# Fitting an antibody Fv to a Nocardioides anti-anti-sigma factor

This site on the anti-anti-sigma factor from Nocardioides poses a mixed chemical problem. Its strands expose nonpolar side chains, with aspartates, glutamines and arginines close by. A binder has to cover the greasy surface while compensating any polar groups it takes away from water.

Target sequence: MDEKPYAAAYDADQQVLFVAGSVDELAGPVFREDLAKHTGQHTASLVVDLSDVEFFPSLAVGVLAVAMRQCREAGAEIEVRAREGGIVARVLTICALPYTELPAT

Starting Fv: VH: QVQLVQSGAEVKKPGASVKVSCKASGYTFTKYDINWMRQAPGQGLEWMGWIDPEDGETTYADKFQGRVTFTLDTSISTAYMELSRLRSDDTAVYYCARMLEFFEKRGLTKWGQGTLVTVSS VL: DVVMTQSPLSLPVTLGQPASISCRSSQSLVSSGRYTLLHWYLQKPGQSPQLLIYLVSVRAWGVPDRFSGSGSGTDFTLKISRVEAEDVGVYYCMQALQTPYTFGQGTKLEIK

Folding the sequences together gives this model.
Amino acid sequence: MDEKPYAAAYDADQQVLFVAGSVDELAGPVFREDLAKHTGQHTASLVVDLSDVEFFPSLAVGVLAVAMRQCREAGAEIEVRAREGGIVARVLTICALPYTELPAT
Amino acid sequence: QVQLVQSGAEVKKPGASVKVSCKASGYTFTKYDINWMRQAPGQGLEWMGWIDPEDGETTYADKFQGRVTFTLDTSISTAYMELSRLRSDDTAVYYCARMLEFFEKRGLTKWGQGTLVTVSS
Amino acid sequence: DVVMTQSPLSLPVTLGQPASISCRSSQSLVSSGRYTLLHWYLQKPGQSPQLLIYLVSVRAWGVPDRFSGSGSGTDFTLKISRVEAEDVGVYYCMQALQTPYTFGQGTKLEIK
């Protein structure tokens, strides 16, 4: 089974980082760099939309959690969005990380 | 900061053409489609079509097919809309807007300030 | 073409009171079972439209939380919990499912 590769797109007007595909071992460092870049090295708030992510392993959870903590310590916030009933929402719930559900269609 | 700055107002006679520019800044121009809309005085919004700055592919609404042309100058991050054979009912404010698209999510996230085109005899 | 129908077309409201605007599409706006491609725009007097609500219910950056969106399939609602003077303008729903992208007729909100 082929997994879709990591993809991300940043929208400066809406201050959203859209992420899709698999945040696997190769993508983890890229995901970390995208979070750092678009939060201004963890000093600015950012929305991270994970609703198109298909694979979000413990490595990816760790990367996200560190970035969320670093932003919070600097007075900023990462708002995580995940699709209601999706794989990322389930993983984030198990790991006790906050997120905003996007409604199911 | 994402900005779309359009050219100034135009007054044209019936049968003429008009070319409206839309200069983008604050983002990677080639990553997002530019859509064109118009709004006649006191009326609602009407979509005219889009152009993909990456490959130049265009789509025009049927109503404008054959009269409108979208072009680009990527070296200055500018999109153009040219409407030919103008009629008095083409009097409207013309808008460019940036389409954010990521997979199946899409929406017009930023609009230019608008360009009034008046067509009068 | 997907027809977008708004009601009411004119909405006079007293400052501080709630407001509700309805939008109905002629077909489902759901894309591949994942997203409902319905957006709301506000055009303030003398200005270009600005994105207000994205994907039915997601507030655009900088939009106050007194604005909310809801709905599914073909029936959608924009609500303002407490209208302020800066909310005056014309509200449009828009579908981005398929070309031609289409807008509702607009709802003019004004203070009585």

Numbering runs sequentially along each chain and follows no antibody scheme. Every structure and binding effect here is computed, and none is measured. Each mutant is made from, and compared with, the working design, meaning the best so far.

## 1. Heavy-chain K105R

The complex bearing heavy-chain K105R is predicted to be far looser than the starting one. This CDR-H3 lysine lies against target F18, forms salt bridges with D49 and D52, and hydrogen-bonds to S51. Arginine keeps the charge, but its broad guanidinium may not fit where a compact amine does. The mutant has no reliable pose to check that against.

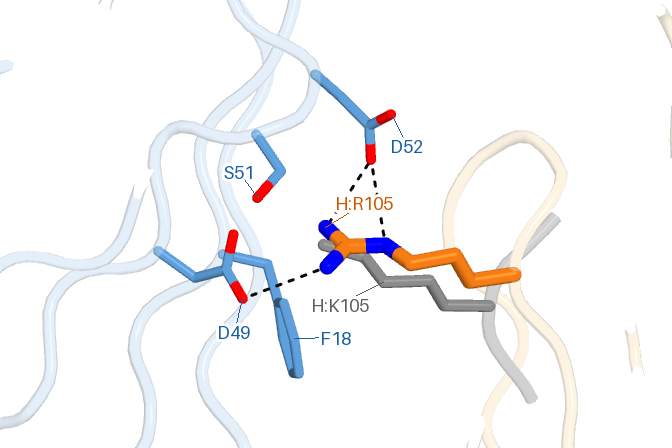
Heavy-chain K105R near target F18, D49, S51 and D52, with the old side chain gray, the new one orange and target residues blue. Dashes in these pictures mark polar contacts in a single prediction; the description keeps to bonds found in a majority of the models.

## 2. Light-chain R34W

In predicted binding, light-chain R34W makes the Fv inferior to the working design. The CDR-L1 arginine pairs with target D52, although it also rests against the like-charged R83. Tryptophan removes both attraction and repulsion and adds a rigid ring. Its placement is uncertain, so either lost charge or added bulk could be responsible.

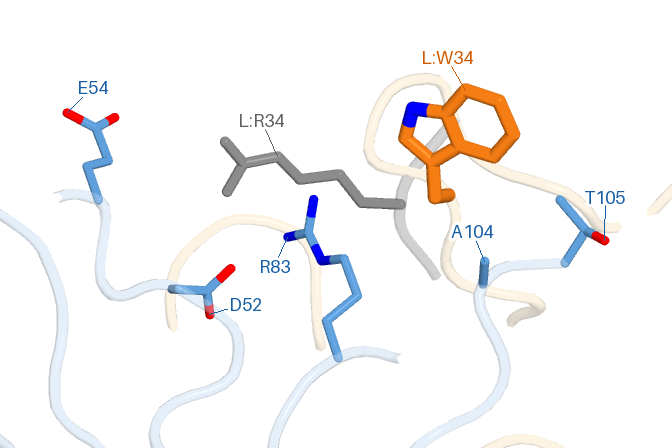
Light-chain R34W with target D52, R83 and T105.

## 3. Light-chain G33R

With light-chain G33R, predicted affinity climbs. The CDR-L1 glycine offers only a backbone hydrogen bond to target T105. Arginine makes a salt bridge with target D52 and a backbone hydrogen bond to R83, despite approaching that residue's positive charge.

Its neighbours adjust too: light-chain R34 escapes the repulsion from target R83 and hydrogen-bonds to T105, while light-chain Y35 settles against target R83. The benefit probably reflects both the new ion pair and this rearrangement. G33R is carried forward.

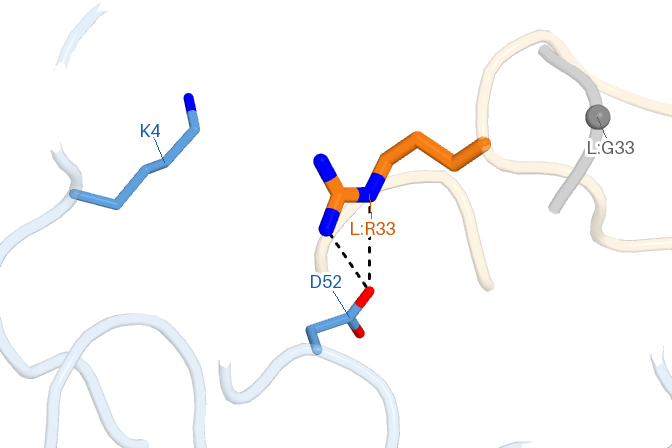
Light-chain G33R near target K4 and D52, with the old binder laid onto the new pose.

## 4. Heavy-chain L100I + F102M + K105Y

Given heavy-chain L100I + F102M + K105Y, binding is expected to fall far short of the working design. All three original CDR-H3 residues touch target F18. The leucine also meets target D11, the phenylalanine covers nearby residues including A9 and A20, and the lysine engages D49 and D52. Reshaping this cluster while removing its positive charge plausibly spoils the fit, but the mutant cannot be placed with confidence and no single substitution can be blamed.

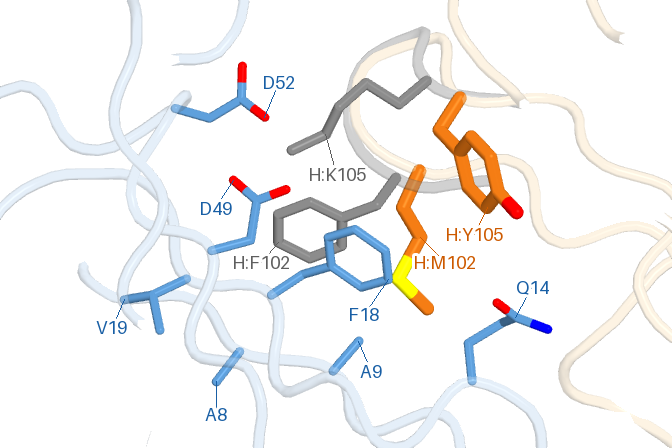
Heavy-chain F102M + K105Y laid onto the earlier pose, near target A9, F18, D49 and D52.

## 5. Heavy-chain K105L

Heavy-chain K105L seems to hurt predicted binding badly. Leucine could in principle mimic the lysine's hydrocarbon stem against target F18, but it offers nothing to D49, S51 or D52. No dependable pose emerges. Taken with K105R, the result suggests that neither greasiness nor charge alone suffices, and that this patch needs accurately placed polar partners.

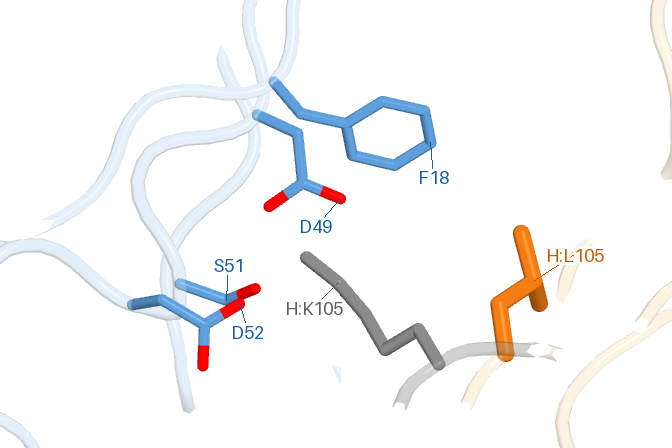
Heavy-chain K105L laid onto the earlier pose, beside target F18, D49, S51 and D52.

## 6. Light-chain T36Q

Swapped into the working design, light-chain T36Q leaves computed binding about the same. The CDR-L1 threonine only grazes target T105, whereas the longer glutamine rests against it, and heavy-chain T109 gains contact with target Q14. Target T105 ends the chain and may be too mobile to reward extra packing. The substitution is not kept.

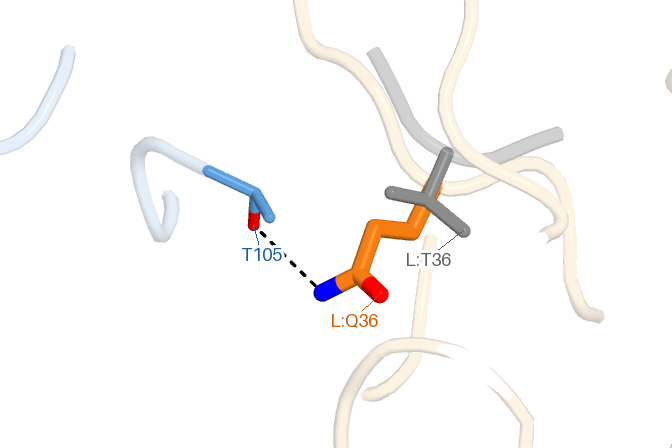
Light-chain T36Q beside target T105.

## 7. Heavy-chain T109H

The modelled complex with heavy-chain T109H is about as tight as that of the working design. This CDR-H3 threonine brushes target D13 and Q14, and histidine merely extends that glancing contact to D11. Light-chain W61 gains a hydrogen bond to target Q15 without evident benefit. The ring appears to find no firm partner, and threonine stays.

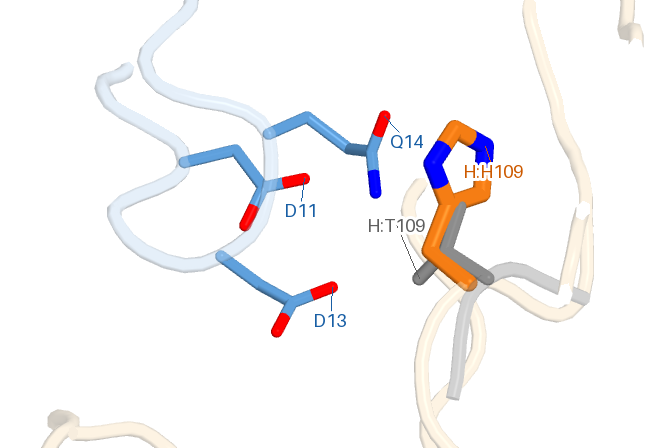
Heavy-chain T109H with target D11, D13 and Q14.

## 8. Heavy-chain F103L + K110R + light-chain T36P

For binding the target, heavy-chain F103L + K110R + light-chain T36P is predicted to be superior to the working design. In CDR-H3, K110 hardly reaches target D13, while arginine lies against it and forms a salt bridge, an interaction that suits its flat guanidinium. Heavy-chain L103 retains the phenylalanine's contact with target D52 but gives up A20. Light-chain P36 exchanges a faint touch on target T105 for packing against P103.

Elsewhere, heavy-chain T109 meets target Q14, and the losses include the packing of light-chain Y35 against target D52. The new salt bridge is an attractive explanation, although this mutant does not isolate it. All three substitutions enter the working design.

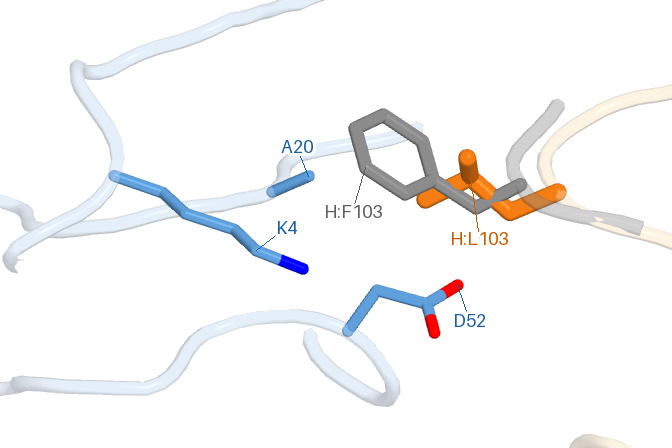
Heavy-chain F103L with target K4, A20 and D52.

## 9. Heavy-chain L100R

Where heavy-chain L100R is made, predicted affinity drops steeply. Leucine sits against target D11 and F18. An arginine might seem a natural partner for the aspartate, but heavy-chain R98 already pairs with it in the starting complex. With no trustworthy pose, we can only infer that a long, charged side chain is a poor replacement for nonpolar packing beside the ring.

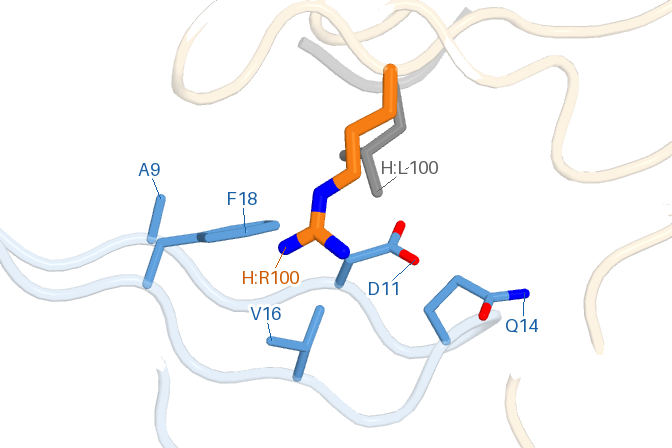
Heavy-chain L100R laid onto the earlier pose, near target D11, Q14 and F18.

## 10. Light-chain R34W + V58E + W61L

With light-chain R34W + V58E + W61L, the mutant is expected to bind far less well than the working design. Light-chain R34 now rests on target T105. In CDR-L2, V58 contacts target R81 and L102, while W61 spreads across target Q14, Q15, S45 and V47, with a backbone hydrogen bond to Q14.

Leucine probably cannot cover the tryptophan's footprint, and glutamate brings charge beside target L102, even if R81 could welcome it. The mutant's geometry is unresolved, as is each substitution's share of the loss.

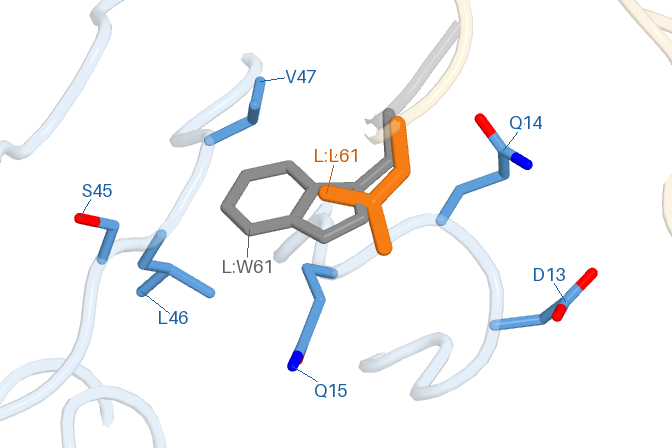
Light-chain W61L laid onto the earlier pose, near target Q14, Q15, S45 and V47.

## 11. Heavy-chain R110Y + light-chain P36W + L55M

Heavy-chain R110Y + light-chain P36W + L55M appears to do great harm to modelled binding. Tyrosine cannot reproduce the arginine's salt bridge with target D13. On the light chain, P36 sits against target P103 and L55, in CDR-L2, just skims it, so their replacements may crowd that spot. No convincing pose is available to distinguish crowding from lost charge.

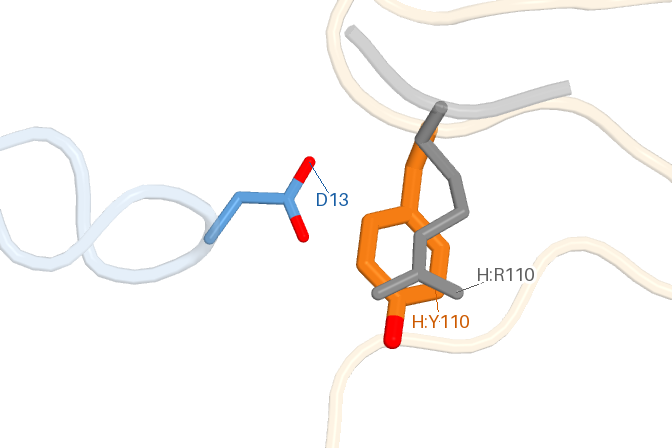
Heavy-chain R110Y beside target D13.

## 12. Heavy-chain G107L

Introduced into the working design, heavy-chain G107L severely impairs predicted binding. Neither glycine nor leucine makes lasting contact with the target, yet the rest of CDR-H3 responds. Heavy-chain K105 loses its salt bridge with target D49 and its hydrogen bond to S51, and heavy-chain L100 leaves target D11.

New packing by heavy-chain F102 on target A7 and A8, and by heavy-chain T109 on target D11, does not compensate. Glycine probably permits a loop shape that aims the neighbouring side chains at their partners.

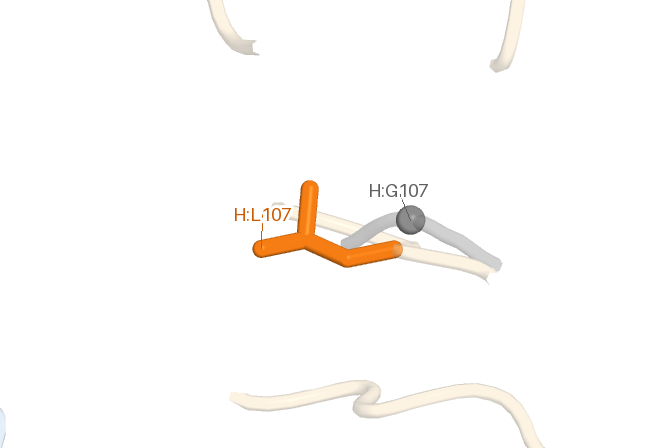
Heavy-chain G107L, with the old binder laid onto the new pose and no target residue close enough to draw.

## 13. Light-chain Y54E

The complex carrying light-chain Y54E is computed to be much looser than that of the working design. This framework tyrosine hydrogen-bonds to target R81. Glutamate offers a complementary charge, but it is shorter and lacks the ring, so it may fail to reach the arginine or to support the adjacent loops. The mutant's pose is too uncertain to say.

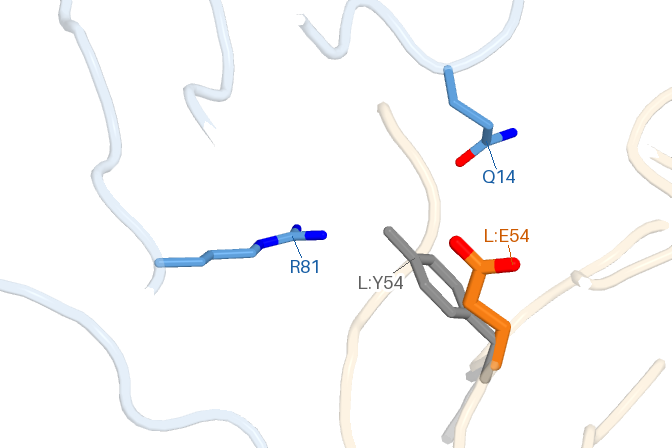
Light-chain Y54E laid onto the earlier pose, with target Q14 and R81.

## 14. Heavy-chain F102M + T109N + light-chain R34Y

In expected affinity, heavy-chain F102M + T109N + light-chain R34Y is far inferior to the working design. The phenylalanine covers target A9, F18 and A20, the threonine meets Q14, and the arginine lies on T105. Flexible methionine may cover the strand surface less well than a flat ring. However, the mutant has no credible pose, and either of the other substitutions could contribute.

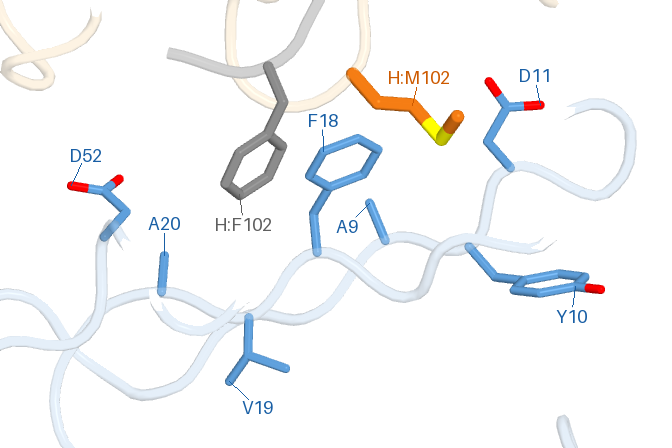
Heavy-chain F102M with target A9, F18, V19 and A20.

## 15. Heavy-chain R110Y

With heavy-chain R110Y alone, computed affinity falls sharply. Arginine supplies both packing and an opposite charge to target D13, whereas tyrosine is neutral and more rigid. Although the mutant cannot be positioned reliably, the result supports a role for that salt bridge. It also shows that R110Y could account for the loss in mutant 11, without clearing the light-chain substitutions made there.

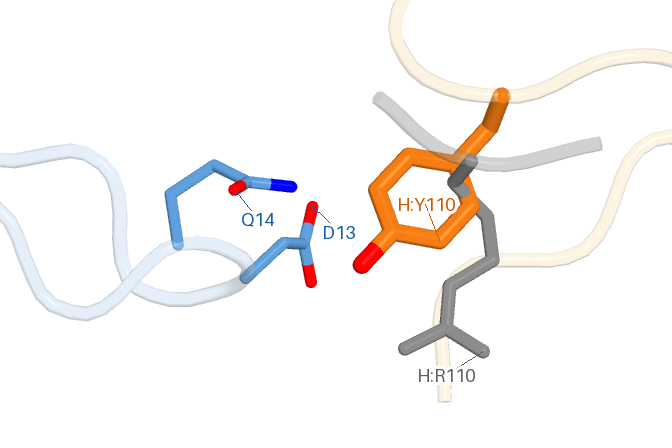
Heavy-chain R110Y with target D13 and Q14.

## 16. Heavy-chain L100F + F102K + K105Y

Given heavy-chain L100F + F102K + K105Y, the mutant is expected to roughly equal the working design in binding. Heavy-chain K102 leaves target A9 and A20, keeps F18, and takes over the old lysine's bonds to S51 and D52. Heavy-chain Y105 hydrogen-bonds to target D49 and S51 and leans on L102. Heavy-chain F100 stays on target F18 while trading D11 for Q14.

Nearby, light-chain R33 loses its salt bridge with target D52, and heavy-chain E104 comes close to that like-charged residue. The contrast with mutant 4, which shares K105Y, suggests that a lysine can serve this acidic patch from another position. The working design is unchanged.

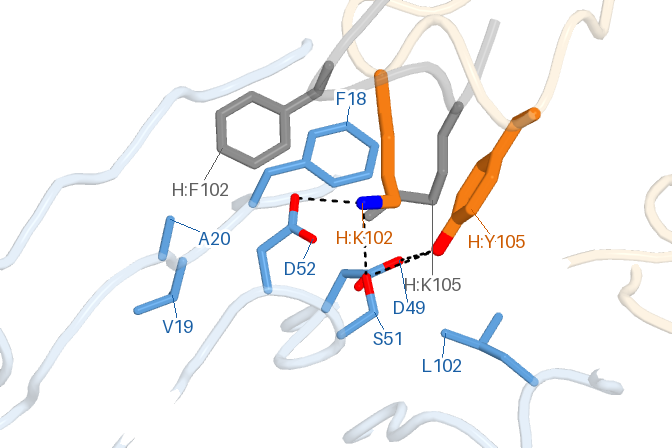
Heavy-chain F102K + K105Y with target F18, D49, S51, D52 and L102.

## 17. Light-chain P36T

Light-chain P36T seems to help predicted binding. Restoring threonine gives up packing against target P103 for a marginal touch on T105, so its own contacts do not explain the gain. Next door, however, light-chain Y35 now nestles against target S51 and D52. Releasing proline's backbone constraint may let the tyrosine settle. The substitution is kept, and it implies that the gain in mutant 8 comes from the heavy-chain pair.

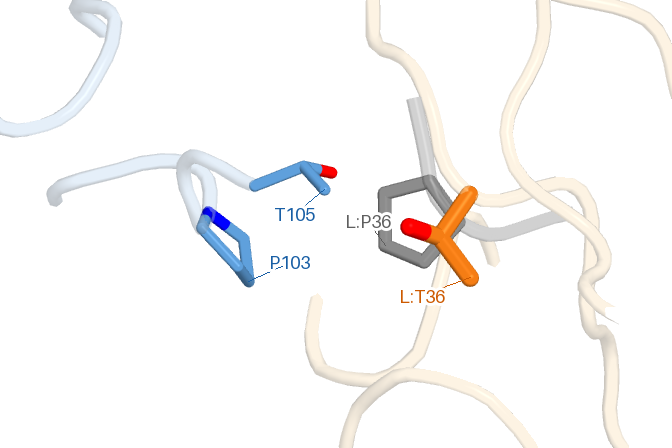
Light-chain P36T with target P103 and T105.

## The resulting Fv

Mutant 17 is the best of the series, differing from the start by heavy-chain F103L + K110R + light-chain G33R. It is predicted to bind far better than the starting Fv, with moderate confidence in the modelled interface.

Final Fv: VH: QVQLVQSGAEVKKPGASVKVSCKASGYTFTKYDINWMRQAPGQGLEWMGWIDPEDGETTYADKFQGRVTFTLDTSISTAYMELSRLRSDDTAVYYCARMLEFLEKRGLTRWGQGTLVTVSS VL: DVVMTQSPLSLPVTLGQPASISCRSSQSLVSSRRYTLLHWYLQKPGQSPQLLIYLVSVRAWGVPDRFSGSGSGTDFTLKISRVEAEDVGVYYCMQALQTPYTFGQGTKLEIK

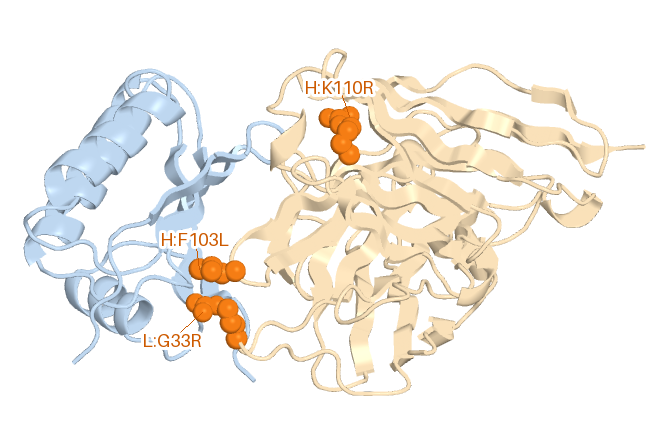
The whole final complex, with the target pale blue, the binder pale orange and side chains that differ from the start as orange spheres.

## What this target wants from a binder

The predictions favor nonpolar cover for target F18, flanked by well-placed positive charges. Heavy-chain L100 and F102 supply the cover, and heavy-chain R98 and R110 engage the acidic edge formed by target D11 and D13. The patch at target D49, S51 and D52 prefers a lysine, supplied by heavy-chain K105 or, with accompanying substitutions, by K102.

On the light chain, the favored residues are arginine at 33 for target D52, tyrosine at 35 for target S51, D52 and R83, and threonine over proline at 36. Light-chain Y54 offers target R81 a hydrogen bond. Light-chain V58 and W61 add nonpolar and aromatic packing, though neither is tested alone.

The predictions argue against arginine or leucine at heavy-chain 105, arginine at 100, tyrosine at 110, and bulk in place of glycine 107. They likewise disfavor tryptophan at light-chain 34 and glutamate at 54. A complementary charge appears to pay only when it can reach its partner without sacrificing packing or loop shape.